The binder covers a surface of strands and flanking loops, where a hydrophobic patch lies among histidines, lysines and arginines. This surface belongs to the target, a DNA ligase D 3'-phosphoesterase domain-containing protein. The 72-residue minibinder meets it mainly with its third and fourth helices.

Target sequence: MALESYKKKRKFEKTPEPKGKVGKSKEGEGRFVVQEHDASHLHYDLRLEIEGVLKSWVIPKVPPKIEGIKRLAMQTEDHPVDYIDFAGVIPKGSYGAGTVKIWDKGKFKMLPDSKTRPEDGNLSFSLEGDKLKGKYALINTGSRKWLFFKMKKD

Starting binder sequence: NEMTFAELLRLVRNMSYEEGRKAFDEFMSKYDLDPVHKRIIDMLFEDVMKNPNISEEMLEFIHQDLDFDVLQ

In silico complex, binder last:
Amino acid sequence: MALESYKKKRKFEKTPEPKGKVGKSKEGEGRFVVQEHDASHLHYDLRLEIEGVLKSWVIPKVPPKIEGIKRLAMQTEDHPVDYIDFAGVIPKGSYGAGTVKIWDKGKFKMLPDSKTRPEDGNLSFSLEGDKLKGKYALINTGSRKWLFFKMKKD
Amino acid sequence: NEMTFAELLRLVRNMSYEEGRKAFDEFMSKYDLDPVHKRIIDMLFEDVMKNPNISEEMLEFIHQDLDFDVLQ
Repeated sequence: MALESYKKKRKFEKTPEPKGKVGKSKEGEGRFVVQEHDASHLHYDLRLEIEGVLKSWVIPKVPPKIEGIKRLAMQTEDHPVDYIDFAGVIPKGSYGAGTVKIWDKGKFKMLPDSKTRPEDGNLSFSLEGDKLKGKYALINTGSRKWLFFKMKKD
Repeated sequence: NEMTFAELLRLVRNMSYEEGRKAFDEFMSKYDLDPVHKRIIDMLFEDVMKNPNISEEMLEFIHQDLDFDVLQ
């Protein structure tokens, strides 16, 4: 069921995070966000709006702005689409306590040879962010373990 | 003497789950990480126990992204 894992990890009376709903989105395109999460260490959350939810990956290291850098990306639970604008402090005691900032945001569009859902396989897409621009790939390497990187230009 | 997380994964993939979990818990005891980073590392440990044929290339990405910045 959509968003069940997201809801299980949270007590909404104790966090400013949205409870949210499943939205609607166009096939093959949508919004993306990268949120910077400052806790004991920094991590980044990449979220793609797909089928009315934010498909989500935690990236322990800064996302690659240039070709030649591949980042570990661990797929996490889907998030509600209204999380895309979330920034603020998640209090101690809540899952994911720390400070969340928007690091980048914009549009994405699946490339013609991409799968449309992470459940079906590897994704390739264009990003039109302030920091992340151009063609990107998310490559599944087993279970919830992915590599995220900027693709070379043709 | 400090074992990296990538070295731990190379070791535990050939152990029983019980032995691997014990080694992993001992390794993690020296770190005070936030729950999200603990979850990332636990997910990787669980994946390696299920899929012990993880490539050396993938272990290198884990080393680069976790051992240098998070587990230092």

All structures and shifts in binding described here are computed, and none is measured. Each design makes a change in the binder and is compared with the parent sequence, meaning the best one up to that point.

How does the Phe68Glu design compare with the starting sequence in predicted affinity for the target?

Prediction: It outperforms it. In the binder's fourth helix, Phe68 has no steady contact with the target, and glutamate only grazes target Lys61. Elsewhere, binder Ile40 gains contact with target Met74, and binder Val70 with target His41. A polar side chain may suit this edge position better than an aromatic ring with no partner on the target. Phe68Glu is carried forward.

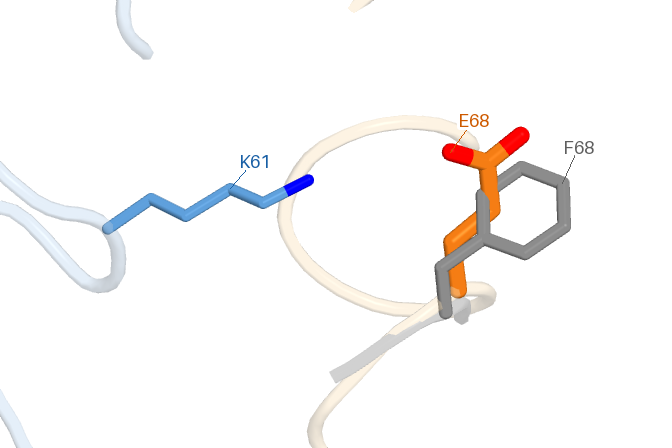
Phe68Glu beside target Lys61, with the old side chain in gray, the new one in orange and the target in blue. Each close-up shows one of several predicted models, with close polar atoms joined by dashes; the discussion ignores those that don't recur across predictions.

Say we build Phe24Tyr into the binder. Is the expected result a gain, a loss or no real difference?

Prediction: A large loss. Neither residue at this site in the second helix makes steady contact with the target, yet binder Pro35 and Val36 both lose touch with target Tyr95. The added hydroxyl might disturb how the binder's helices fit together, though the contacts do not establish a cause. Phe24 stays.

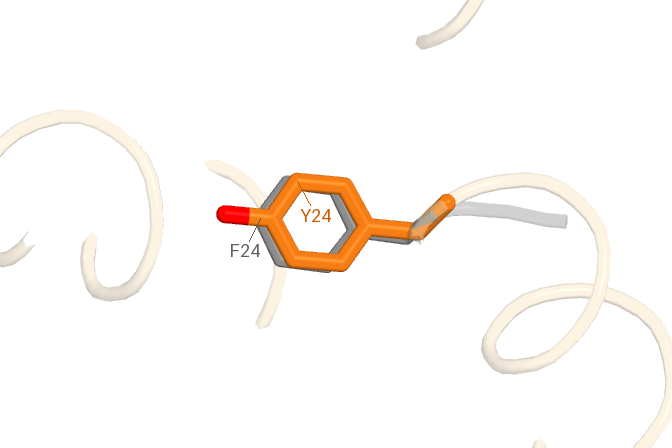
Phe24Tyr, with no target residue near enough to be drawn.

Does Met43Leu strengthen the binder's modelled hold on the target?

Prediction: No, binding gets far weaker. Met43, in the binder's third helix, rests against target Met74 and Arg144, while leucine keeps only Arg144. Binder Asp34 also loses its packing against target Ser40, as does binder Ile40 against target Pro60. Leucine's short, branched shape may fit poorly here, but the lost contacts alone do not explain so large a drop. Met43 stays.

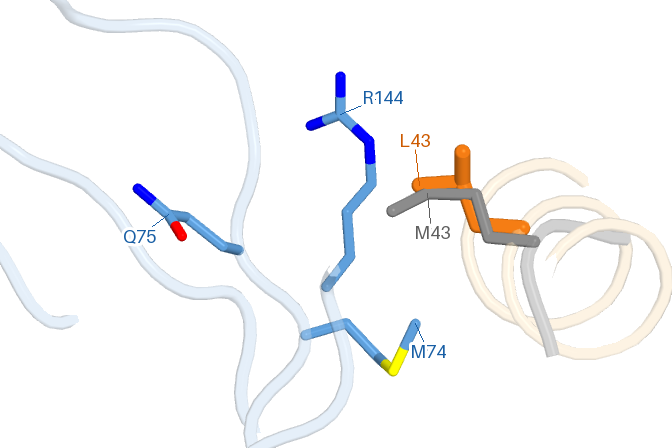
Met43Leu with target Met74, Gln75 and Arg144.

Compared with the parent sequence, does the Asp69Gly design have improved computed binding?

Prediction: Yes, binding improves greatly. Asp69, in the loop after the binder's fourth helix, forms a salt bridge with target Lys61, which glycine scarcely reaches. Binder Glu68 gains a backbone hydrogen bond to that lysine, while some packing is lost, including that of binder Asp65 against it. Glycine allows backbone shapes that other residues resist, and that freedom may be worth more here than the salt bridge. Asp69Gly is carried forward.

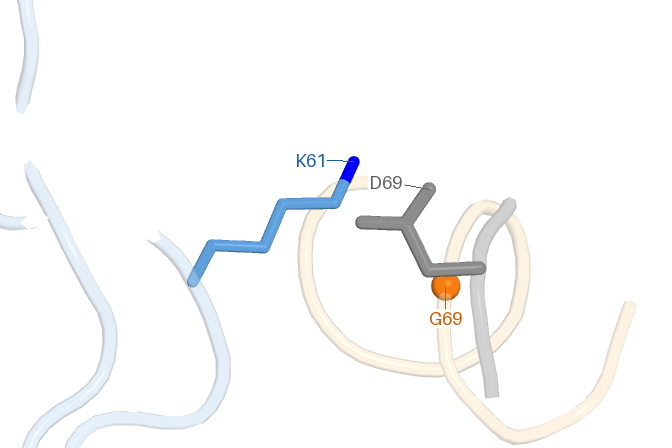
Asp69Gly beside target Lys61.

Does the Phe61Val design retain less predicted affinity than the parent sequence?

Prediction: No, it holds more. From the binder's fourth helix, Phe61 touches target Lys70 and Leu147. Valine keeps both and adds target Arg71 and Leu72, and binder Glu57 gains a salt bridge with target Lys70. The smaller side chain probably lets the helix settle more snugly against the target's strand. Phe61Val joins the parent sequence.

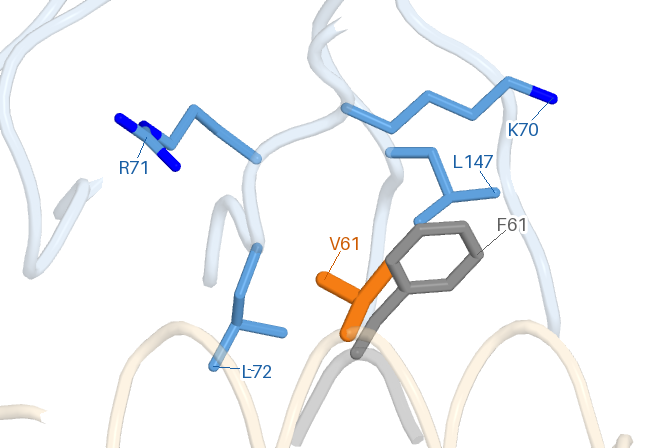
Phe61Val among target Lys70, Arg71, Leu72 and Leu147.

Where does Pro35Leu stand against the parent sequence in modelled affinity?

Prediction: It matches it closely. At the start of the binder's third helix, proline and leucine both lie against target Tyr95, so the larger side chain finds no new partner. Pro35 stays.

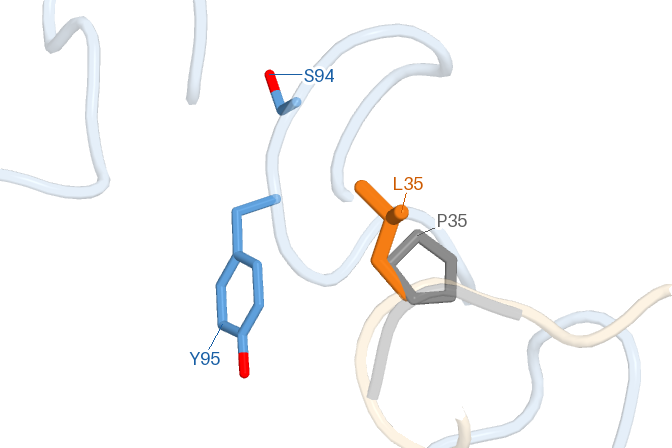
Pro35Leu near target Ser94 and Tyr95.

Suppose the binder carries Glu68Lys. Should we expect a gain, a loss or no real difference in binding?

Prediction: No real difference. The backbone hydrogen bond from binder Glu68 to target Lys61 gives way to a glancing contact. Reversing the charge beside a target lysine costs little, which suggests that negative charge is not the source of glutamate's advantage over phenylalanine. Glu68 stays.

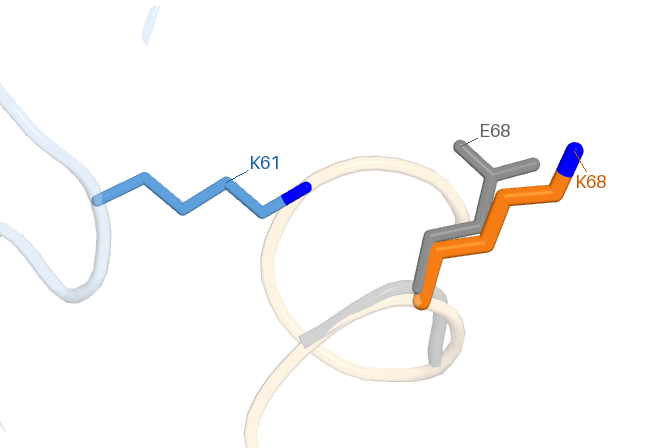
Glu68Lys beside target Lys61.

Does Gln64Asn tighten the binder's predicted grip on the target?

Prediction: No, binding stays roughly where it is. Gln64, in the binder's fourth helix, hydrogen bonds through its backbone to target Lys61 and through its side chain to the backbone of target Lys70. The shorter asparagine keeps only the former, so the side-chain bond appears dispensable. Gln64 stays.

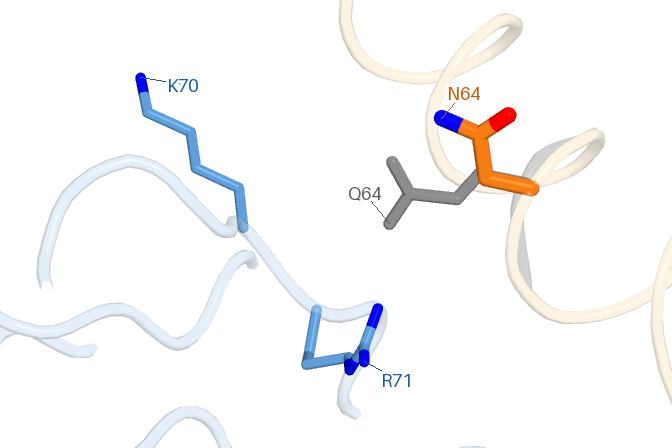
Gln64Asn near target Lys70 and Arg71.

Set against the parent sequence, is computed binding improved by Arg39Thr?

Prediction: No, it is on a par. Arg39, in the binder's third helix, touches target Thr76, hydrogen bonds to target Tyr95 and forms a salt bridge with target Glu77. It also sits near the like charges of target Lys9 and Arg144. Threonine merely brushes Tyr95, so relief from repulsion may offset the lost attractions. Arg39 stays.

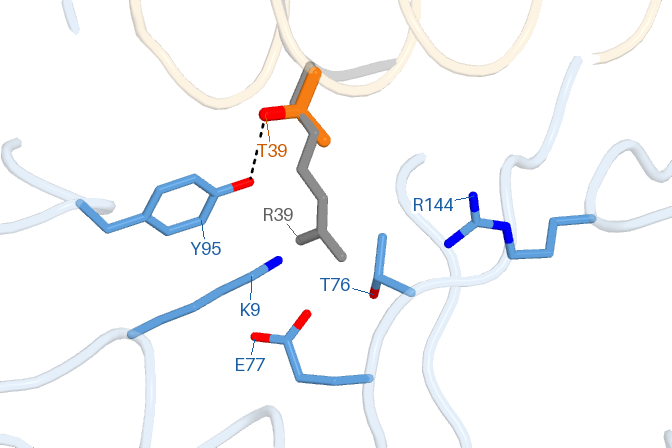
Arg39Thr with target Lys9, Thr76, Glu77, Tyr95 and Arg144.

Is the Glu68Gln design left with less modelled affinity than the parent sequence?

Prediction: No, it retains about the same. Neutral glutamine preserves the backbone hydrogen bond to target Lys61, an interaction that needs no charge on the binder's side chain. The change is not kept.

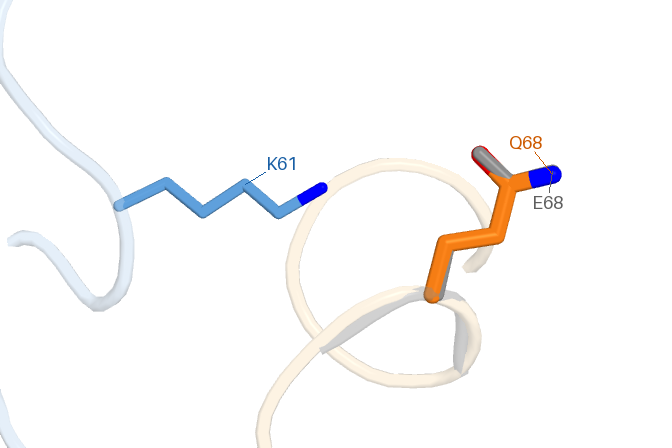
Glu68Gln beside target Lys61.

How does the predicted affinity of Val61Thr compare with that of the parent sequence?

Prediction: The two are closely matched. Threonine has nearly the shape of valine, with a hydroxyl in place of a methyl group. It still meets target Arg71, Leu72 and Leu147, though no longer Lys70. Compact shape seems to matter more here than a wholly hydrophobic surface. Val61 stays.

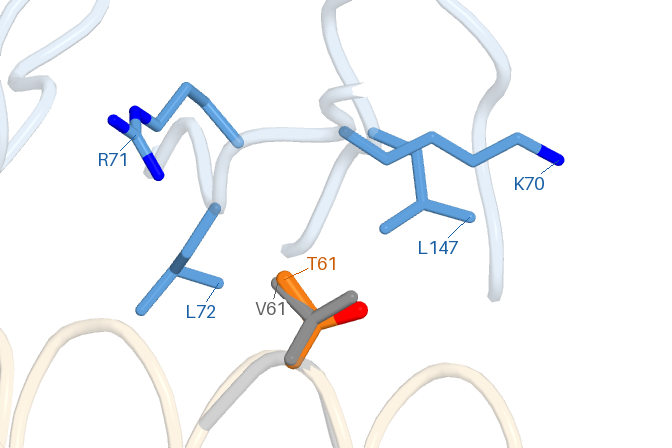
Val61Thr among target Lys70, Arg71, Leu72 and Leu147.

Say we introduce Met43Trp. Does computed binding show a gain, a loss or no real difference?

Prediction: No real difference. Tryptophan keeps methionine's contacts with target Met74 and Arg144 and adds target Thr76. Meanwhile binder Arg39 parts from Thr76, binder Ile40 parts from target Pro60, and binder His37 loses its hydrogen bond to the backbone of target Leu42. There appears to be room for the ring, with gains and losses perhaps cancelling. Met43 stays.

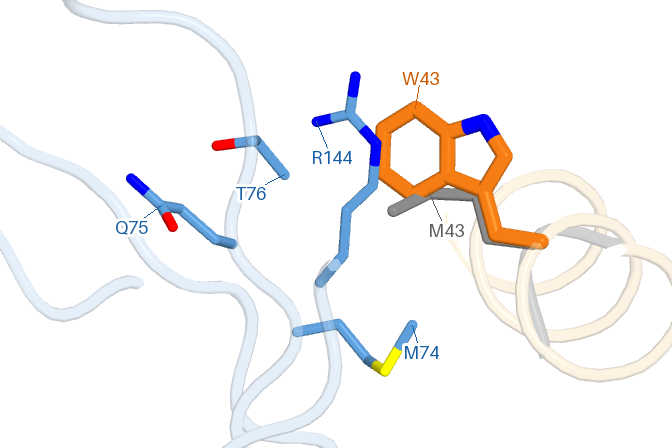
Met43Trp with target Met74, Gln75, Thr76 and Arg144.

Is Glu68Ser expected to strengthen the binder's hold on the target?

Prediction: No, binding remains about level. Serine also makes the backbone hydrogen bond to target Lys61. With glutamate, lysine, glutamine and serine all faring alike, this position seems to accept polar residues of varied size and charge. The parent sequence keeps Glu68.

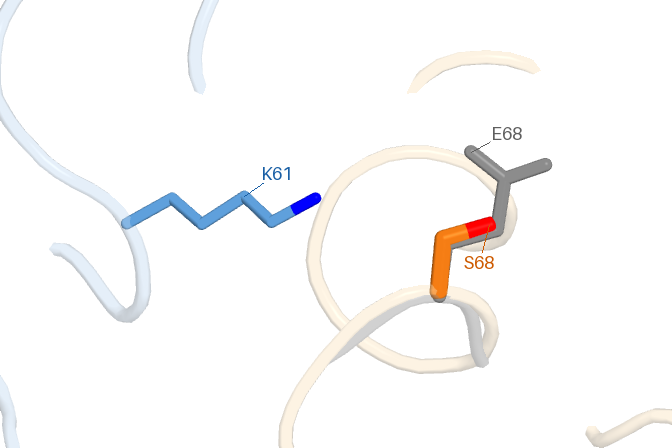
Glu68Ser beside target Lys61.

Relative to the parent sequence, does the Asp34Glu design show improved modelled binding?

Prediction: No, binding declines sharply. Asp34, in the loop leading into the binder's third helix, touches target Ala39 and hydrogen bonds to target Ser40 through both backbone and side chain. Glutamate still bonds to Ser40 with its side chain but loses the backbone bond and the Ala39 contact. Binder Pro35 and Val36 come away from target Tyr95, and Val36 from target Val58 as well. Since the charge is the same, the extra length probably displaces the start of the helix. Asp34 stays.

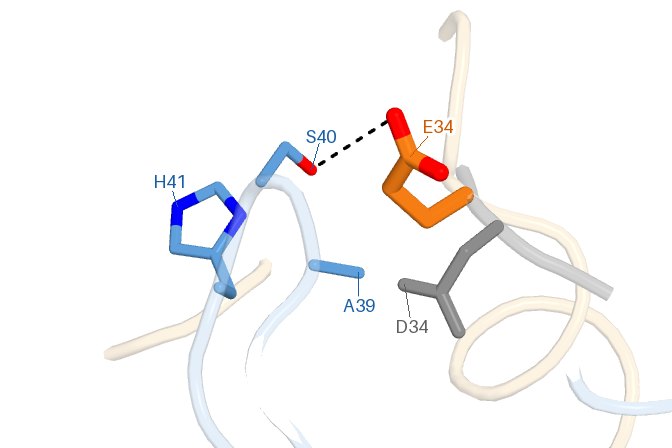
Asp34Glu with target Ala39, Ser40 and His41.

Does the Pro35Asp design keep less computed affinity than the parent sequence?

Prediction: No, it keeps much the same. Aspartate lies against target Tyr95 as proline does, and adds a hydrogen bond to the backbone of target Gly96. Further hydrogen bonds link binder Asp34 to target His41 and binder Asp47 to target Ser143. They bring no clear benefit, possibly because such bonds largely replace ones made with water. Pro35 stays.

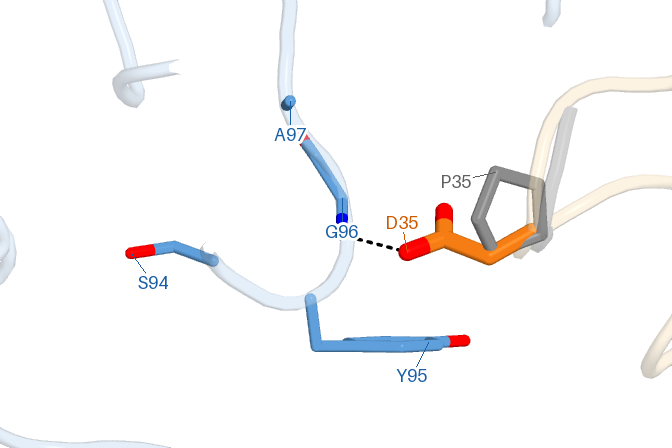
Pro35Asp near target Ser94, Tyr95, Gly96 and Ala97.

How does Met43Glu fare against the parent sequence in predicted affinity?

Prediction: It comes out about equal. Glutamate trades methionine's packing against target Met74 and Arg144 for a salt bridge with that arginine. Binder Asp34 also loses its hydrogen bonds to target Ser40. The new charge pair may compensate, which leucine cannot offer, and neither the Met74 contact nor the Ser40 bonds appear indispensable in themselves. Met43 stays.

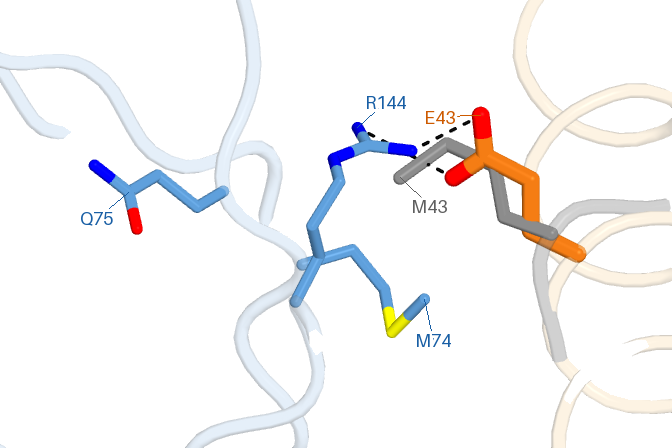
Met43Glu with target Met74, Gln75 and Arg144.

The best design of the series is Phe61Val/Phe68Glu/Asp69Gly. It is predicted to bind far better than the starting sequence, and its interface is modelled with confidence.

Final binder sequence: NEMTFAELLRLVRNMSYEEGRKAFDEFMSKYDLDPVHKRIIDMLFEDVMKNPNISEEMLEVIHQDLDEGVLQ

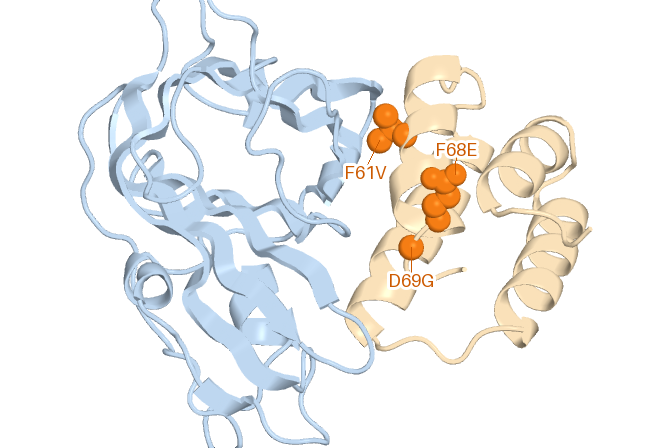
The whole final complex, with the target in pale blue, the binder in pale orange and the Phe61Val/Phe68Glu/Asp69Gly changes as orange spheres.

The predictions favor a binder that covers the target's hydrophobic patch with two helices. Binder Val36, Ile40, Met43 and Leu44 span target Val58, Pro60 and Met74, while binder Met58, Val61 and Leu66 gather around target Leu72. At the rim, binder Asp47, Glu57 and Asp65 pair with target Lys145, Lys70 and Arg71 respectively, and binder His37 meets target His41 and His43. Of these binder positions only 43 and 61 are varied, so the roles of the others rest on modelled contacts alone.

In the binder, the predictions favor a compact valine or threonine at 61, a polar residue at 68 and glycine at 69, with aspartate kept at 34 and phenylalanine at 24. Position 43 accepts methionine, tryptophan or glutamate, and positions 35, 39 and 64 tolerate the replacements tried. The predictions argue against phenylalanine at 61 or 68, and most strongly against aspartate at 69, tyrosine at 24, glutamate at 34 and leucine at 43.